# Fitting a minibinder to Endonuclease V

The surface to be covered on Endonuclease V from Flavobacteriales spans β-strands, neighboring helices and the loops around them, mixing nonpolar side chains with charged ones. The binder is a 78-residue minibinder. Every structure and outcome here is computed, and none comes from a measurement.

Target sequence: MILAIDIHYKETYAKAVCVAFNWADETSETIYTAKIEDVKPYVPGEFYKRELPCILKVLEQVNLNEVTAIIIDGHVYVHNDGKYGLGGYLWEALDKKIPIIGIAKKSFIHTEKFATPIKRGSSESPLYVSCIGIDKETVLEKVKLLHGAHRMPTILKLVDTITRTEMA

Starting binder: QNNNNMSDEELARELRAILIAALRRFEERRGGRGHHHHHHGHVDVDVEDIDLELFAALLILYRRVRRRVEAQRRARQQ

The predicted pose of the binder on its target:
């Protein structure tokens, strides 16, 4: 199964959401949430230090032996010299056992070696796809074919939408 | 089959809140009313990003989860 993960930061906590699905799915009934109350402060240039613990927290609920890849909102690499983004740090944190796919709405300067733009639907704005531990051409094809008539696939909009609801 | 972290009842409540917020937003567009972002005290969803395709997927999911909740309630009544 594939995981899609996103995090929304509230005033006093973060909500992490993980949705498990298959590439052809329109939606999913397999949804995990986690509340993180001890959110580290944002540090410029070290963005992953706030987000990575939240991702790992929600992943505690998932049988990782069943996971074939993880999609995150962000980049695997943030520079052509191979400097890690959030996805690269997640790859390392999971002992390089699970492929990571980064899907982002914006790209960094000097990242074209790793972040490949794709267009979906009629949108003029591309998505930027990066990955590690999996064949990039396969990932690009799969992401292009994800359900949805718009720039953002339906499953990624579902994850984002759920992150924005309050924890009970 | 359901996951350990989120009960069917919890998921149904979240999906219902999202669907209600989306419906209010759609009706406001047809009526020419403005945004009501400030009314989301317990639901903080940017409904401007919800399209008909996502709404249909959420409605289908909600109905499936509701059926499971009702079946679970009936089973507990025995």
């Amino acid at each position: 199964m594939i995981l899609a993960i996103d995090i929304h930061y509230k005033e006093t906590y973060a909500k992490a959401v993980c949705v498990a699905f298959n590439w052809a799915d329109e939606t999913s009934e397999t949804i995990y949430t986690a509340k993180i109350e001890d959110v580290k402060p944002y540090v410029p240039g070290e963005f992953y230090k706030r987000e990575l613990p939240c991702i790992l927290k929600v992943l505690e609920q998932v049988n990782l032996n069943e996971v074939t890849a993880i999609i995150i909102d962000g980049h695997v690499y943030v520079h052509n010299d191979g400097k890690y983004g959030l996805g690269g740090y997640l790859w390392e944190a999971l002992d390089k056992k699970i492929p990571i796919i980064g899907i982002a709405k914006k790209s960094f300067i000097h990242t074209e070696k790793f972040a490949t733009p794709i267009k979906r639907g009629s949108s003029e704005s591309p998505l930027y796809v990066s990955c590690i531990g999996i064949d990039k051409e396969t990932v690009l094809e799969k992401v292009k074919l994800l359900h949805g008539a718009h720039r953002m696939p339906t499953i990624l909009k579902l994850v984002d939408t759920i992150t924005r609801t309050e924890m009970a | 089959q359901n996951n350990n972290n989120m009960s069917d009842e919890e998921l149904a409540r979240e999906l219902r809140a999202i669907l209600i917020a989306a419906l209010r937003r759609f009706e406001e567009r047809r009526g020419g009313r403005g945004h009501h972002h400030h009314h989301h005290g317990h639901v903080d969803v940017d409904v401007e990003d919800i399209d008909l395709e996502l709404f249909a997927a959420l409605l289908i999911l909600y109905r499936r989860v509701r059926r499971r909740v009702e079946a679970q309630r009936r089973a507990r009544q025995q």

Each candidate adds substitutions to the incumbent, the best design so far, and is compared with it.

## The binder's second helix, its preceding loop and the N-terminal region

Problem: Is the design a worse binder after Leu11Met/Leu54Lys?

Solution: Yes, it is predicted to bind worse. The first helix gains a flexible methionine, and the second trades a leucine for a positive charge. Neither design docks reliably, so contacts cannot explain the decline.

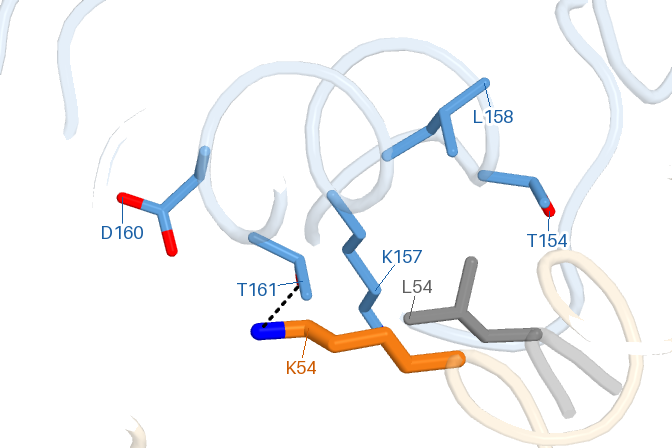
Leu54Lys near target Lys157, Leu158 and Thr161, with the old side chain gray, the new one orange and target residues blue. Here and below, any dashes link polar atoms that lie close in one sampled model; some don't hold up in repeat predictions, and the text doesn't count them.

Problem: Our budget covers only candidates that improve predicted binding. Does Asp51Ser/Arg68Lys qualify?

Solution: It doesn't; predicted binding goes down. The loop loses a negative charge while the second helix keeps a positive one, but the binder's placement remains too uncertain to suggest a cause.

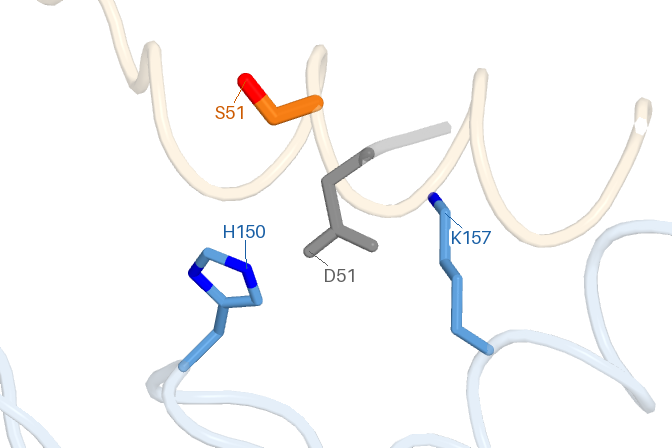
Asp51Ser near target His150 and Lys157.

Problem: If we introduce Asp51Glu/Arg64Gln, should we expect improvement?

Solution: No, expect a decline. The loop's acid grows longer and the second helix loses a charge, again with no dependable contacts to interpret.

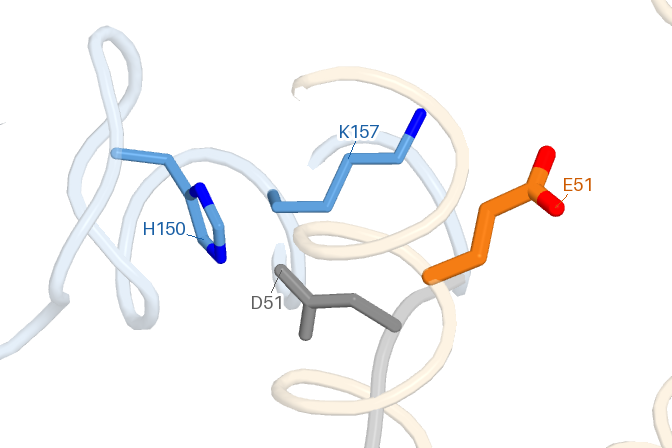
Asp51Glu near target His150 and Lys157.

Problem: Does Asn3Glu/Asp51Gln reduce binding?

Solution: Yes, it reduces computed binding. An acid appears in the N-terminal strand and another disappears from the loop; where either meets the target is unresolved.

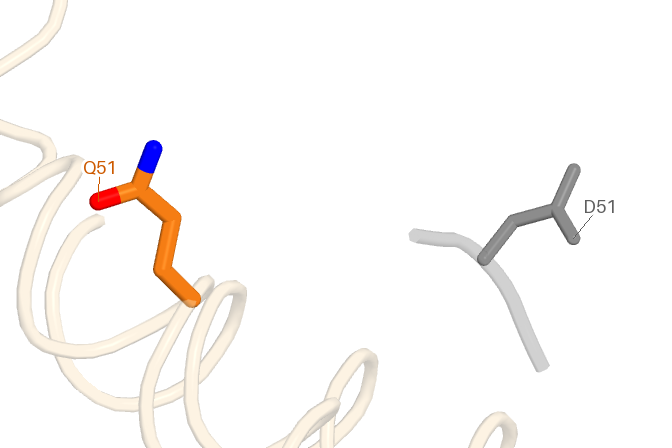
Asp51Gln, with the old binder laid onto the new pose and no target residue close enough to draw.

Problem: Does Arg64Ile/Arg68Phe bring stronger binding than the incumbent's?

Solution: No, modelled binding weakens. Two charged side chains on the second helix become hydrophobic, with no trustworthy pose to show why that hurts. The starting design remains the incumbent.

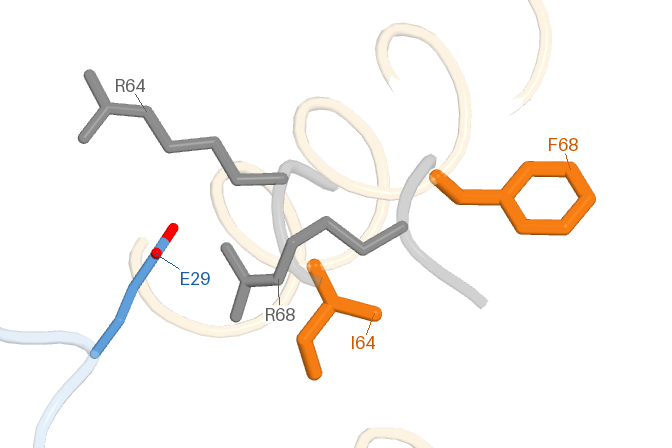
Arg64Ile/Arg68Phe near target Glu29.

Problem: True or false: with Asp49Asn/Leu54Val, the design no longer binds as well as the incumbent.

Solution: False; it is predicted to bind far better and becomes the incumbent. A previously uncertain placement is now well defined. Val54, on the second helix, rests against target Lys157, while loop residue Asn49 has no lasting target contact. A compact valine may suit the hydrocarbon stem of that lysine, but removing the loop's charge may also matter, and this pair cannot separate the two.

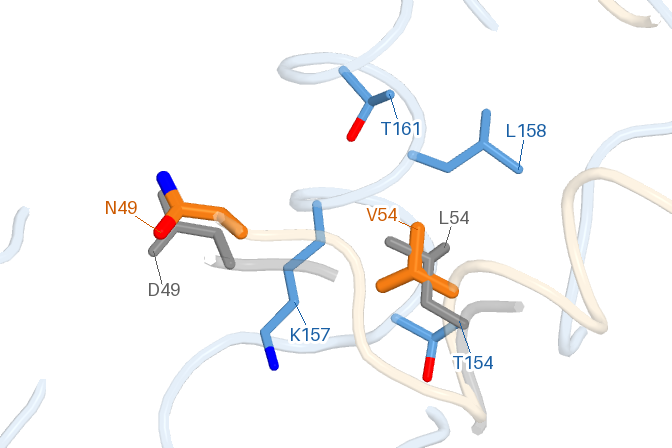
Asp49Asn/Leu54Val with target Thr154, Lys157, Leu158 and Thr161.

## Around target Thr27 and Leu158

Problem: Does Ala57Thr/Leu61His leave us with a worse binder?

Solution: Yes, it is predicted to bind far worse. On the incumbent's second helix, Ala57 makes a backbone hydrogen bond to target Thr27 and Leu61 lies against target Leu158. The candidate has no reliable placement. A branched threonine may crowd the close approach, or a polar histidine may suit the nonpolar patch poorly.

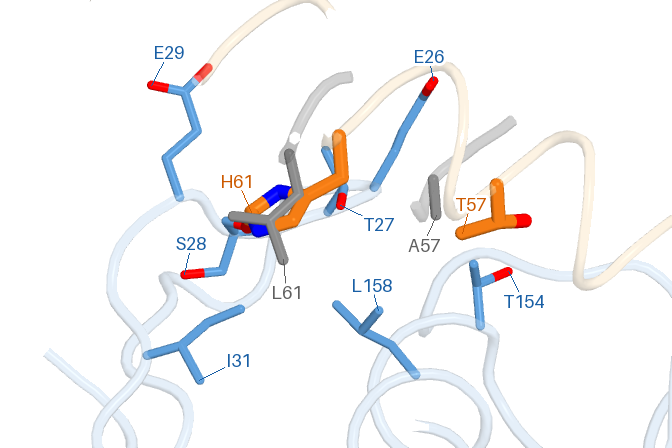
Ala57Thr/Leu61His near target Glu26, Thr27, Ile31 and Leu158.

Problem: If we can afford only improvements, does Met6Arg/Leu61Tyr qualify?

Solution: It doesn't; predicted binding falls sharply. Loop residue Met6 grazes target Thr33 and Met167, whereas Arg6 finds no steady partner. Tyr61 meets target Ile31 and Ile162 instead of Leu158, and the binder shifts, perhaps to accommodate the larger ring. Binder Glu14 gains a hydrogen bond to the target's Glu166 backbone, binder Asp44 gains one to target His8, and binder Val45 meets target Thr165. New contacts alone do not make a better design.

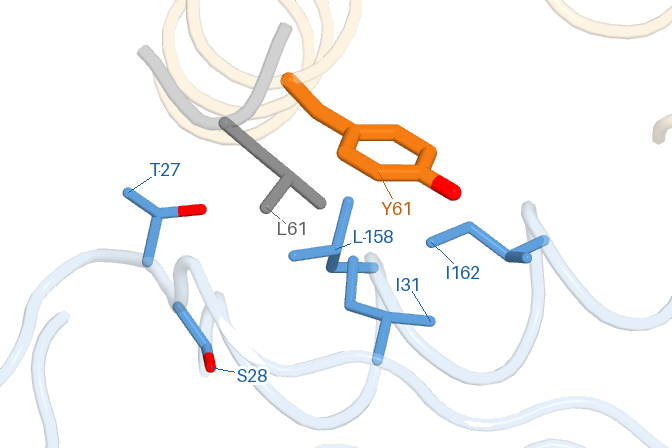
Leu61Tyr near target Ile31, Leu158 and Ile162.

Problem: Should we expect Asp51Tyr/Leu61His to improve the binder?

Solution: No, expect a steep decline. The incumbent's Asp51 forms a salt bridge with target Lys157, which tyrosine cannot replace, and histidine again displaces the leucine facing target Leu158. Either change could explain why docking becomes uncertain.

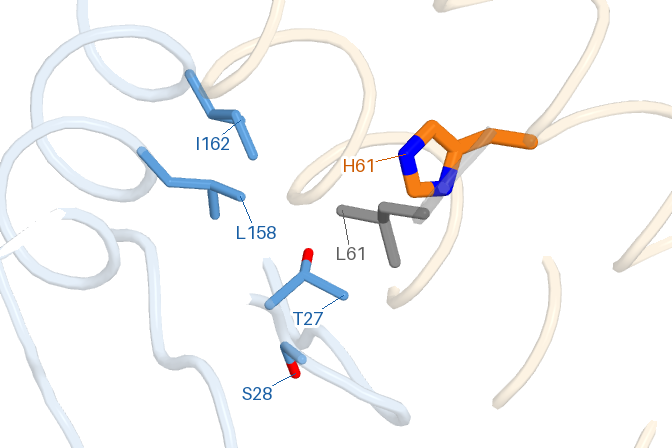
Leu61His laid onto the earlier pose, near target Thr27, Ser28, Leu158 and Ile162.

Problem: Does Ala56His/Leu58Tyr/Arg64Tyr reduce binding?

Solution: Yes, it greatly reduces predicted binding. On the second helix, Ala56 has no steady partner, but Leu58 touches target Leu158 and Arg64 forms a salt bridge with target Glu29. With three rings in their place, no dependable pose remains, plausibly through crowding or the lost charge pair.

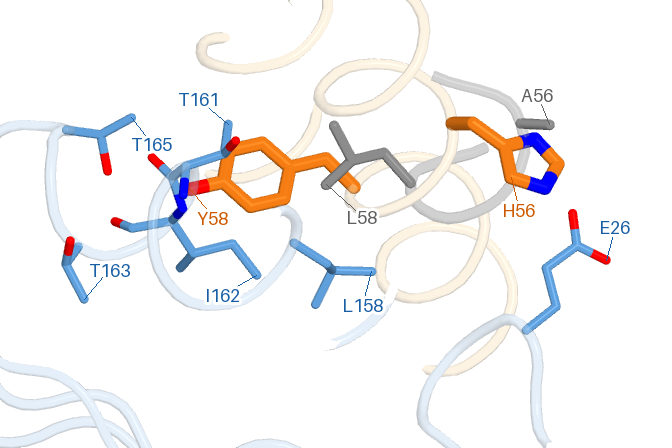
Ala56His/Leu58Tyr laid onto the earlier pose, with target Glu26, Leu158, Thr161 and Ile162.

Problem: Does Leu11Ile/His38Leu/Ile60Arg give stronger binding than the incumbent's?

Solution: Yes, stronger binding is predicted, and all three substitutions carry forward. On the second helix, Arg60 keeps isoleucine's contact with target Thr27 and adds a salt bridge to target Glu26. Ile11 touches target Ile31 as leucine does, and loop position 38 still lacks a steady partner. Binder Asn4 and Met6 also gain backbone hydrogen bonds with target Lys35 and Thr33, respectively. Pairing arginine with an acidic loop is a plausible benefit, though it is not tested alone.

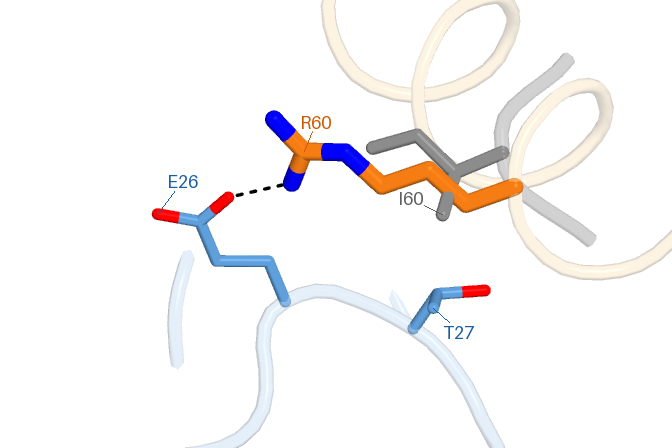
Ile60Arg near target Glu26 and Thr27.

Problem: True or false: with Leu52Pro/Leu61Arg, binding falls short of the incumbent's.

Solution: True, it is predicted to bind far less well. Leu52 has no persistent target contact, while Leu61 now rests against target Ile31; the candidate cannot be placed reliably. Arginine may bring charge into a nonpolar patch, and proline may disturb the start of the second helix.

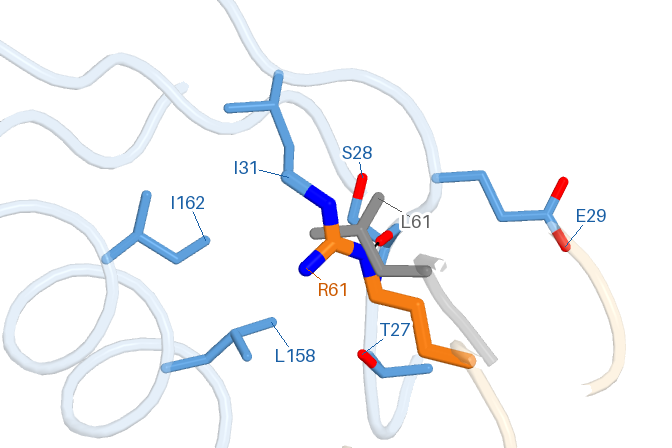
Leu61Arg near target Glu29, Ile31, Leu158 and Ile162.

Problem: Is the binder worse after Leu15Met/Val45Thr/Arg60Tyr?

Solution: Yes, computed binding is far worse. In the incumbent, first-helix Leu15 meets target Ile162, loop residue Val45 brushes target Thr165, and Arg60 pairs with target Glu26. The candidate's placement is uncertain. Tyrosine cannot keep the salt bridge, though the other substitutions may share responsibility.

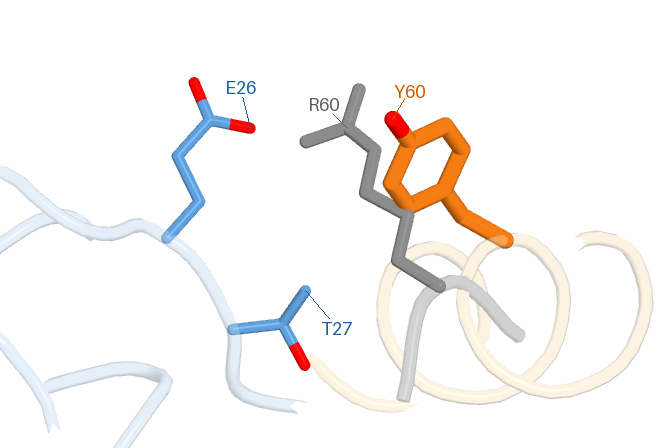
Arg60Tyr near target Glu26 and Thr27.

## The binder's N-terminal strand

Problem: With money only for predicted gains, does Asn4His/Asn5Leu qualify?

Solution: It qualifies; predicted binding goes up, making this the incumbent. The binder shifts, and its strand changes register. Asn4 pairs backbone to backbone with target Lys35, whereas His4 pairs with target Thr33, leaving Lys35 to binder Asn2. Position 5 trades a hydrogen bond to target Gln61 for leucine packing against target Thr30 and Tyr32. Binder Asn3 gains contact with target Ala34, while binder Met6 loses its backbone bond to Thr33 and binder Leu15 leaves target Ile162. Leucine beside an aromatic ring may favor this register, but neither substitution is isolated.

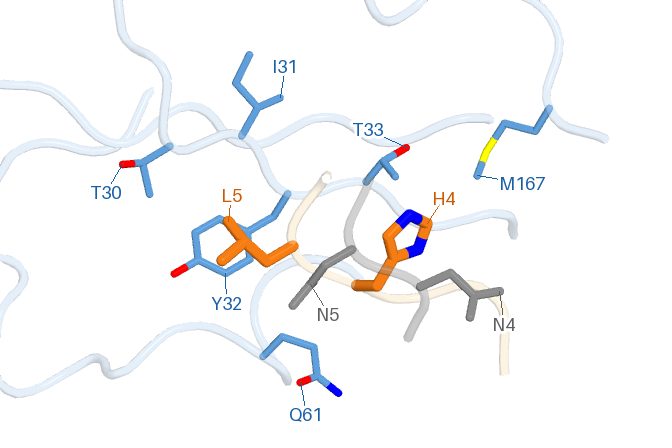
Asn4His/Asn5Leu, with the old binder laid onto the new pose, near target Thr30, Tyr32, Thr33 and Gln61.

## The target's C-terminal edge

Problem: If we introduce Asp8Pro/Val45Leu, should we expect improvement?

Solution: No, expect no meaningful change, so the incumbent stays. First-helix position 8 has no steady target contact in either form. In the loop, Val45 rests against target Thr165, whereas Leu45 only skims target Arg164, suggesting some tolerance at this edge.

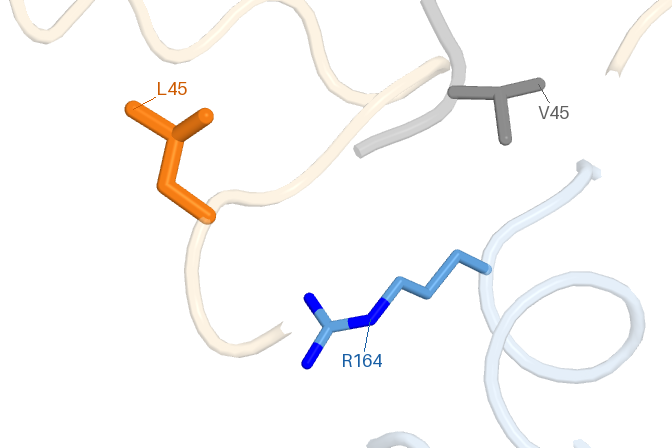
Val45Leu near target Arg164, with the old binder laid onto the new pose.

## The whole interface

The best design carries Asn4His/Asn5Leu/Leu11Ile/His38Leu/Asp49Asn/Leu54Val/Ile60Arg. It is predicted to bind far better than the start, with a confidently modelled interface.

Final binder: QNNHLMSDEEIARELRAILIAALRRFEERRGGRGHHHLHHGHVDVDVENIDLEVFAALLRLYRRVRRRVEAQRRARQQ

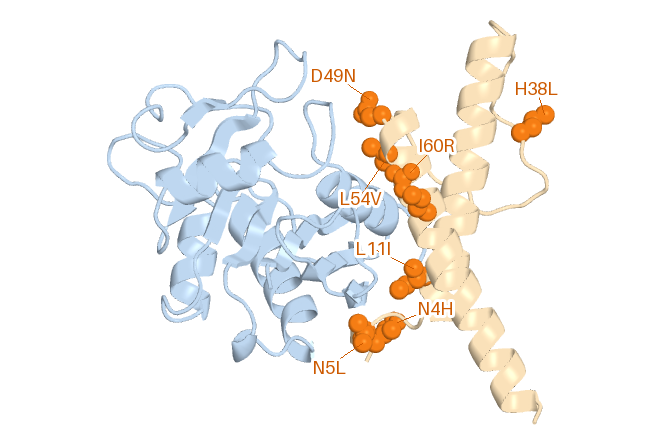
The final complex, with the target pale blue, the binder pale orange and side chains that differ from the start as orange spheres.

What does this target want? The predictions favor an N-terminal segment whose backbone, at binder positions 2, 4 and 6, pairs with target Lys35, Thr33 and Ile31, with a hydrophobic residue at position 5 beside target Tyr32.

In the middle, they favor aliphatic side chains: binder Ile11 against target Ile31, Ile18 against target Ile162, a compact Val54 against target Lys157, and Leu58 and Leu61 against target Leu158. Around these, they favor complementary charges. Binder Arg60 pairs with target Glu26, Arg64 and Arg68 with target Glu29, Glu14 with target Lys15, and Asp46 with target Arg164.

The predictions argue against histidine, tyrosine or arginine at binder position 61, and against replacing the arginines that face the target's acidic loop. Since every candidate changes several residues, these preferences remain inferences from combinations.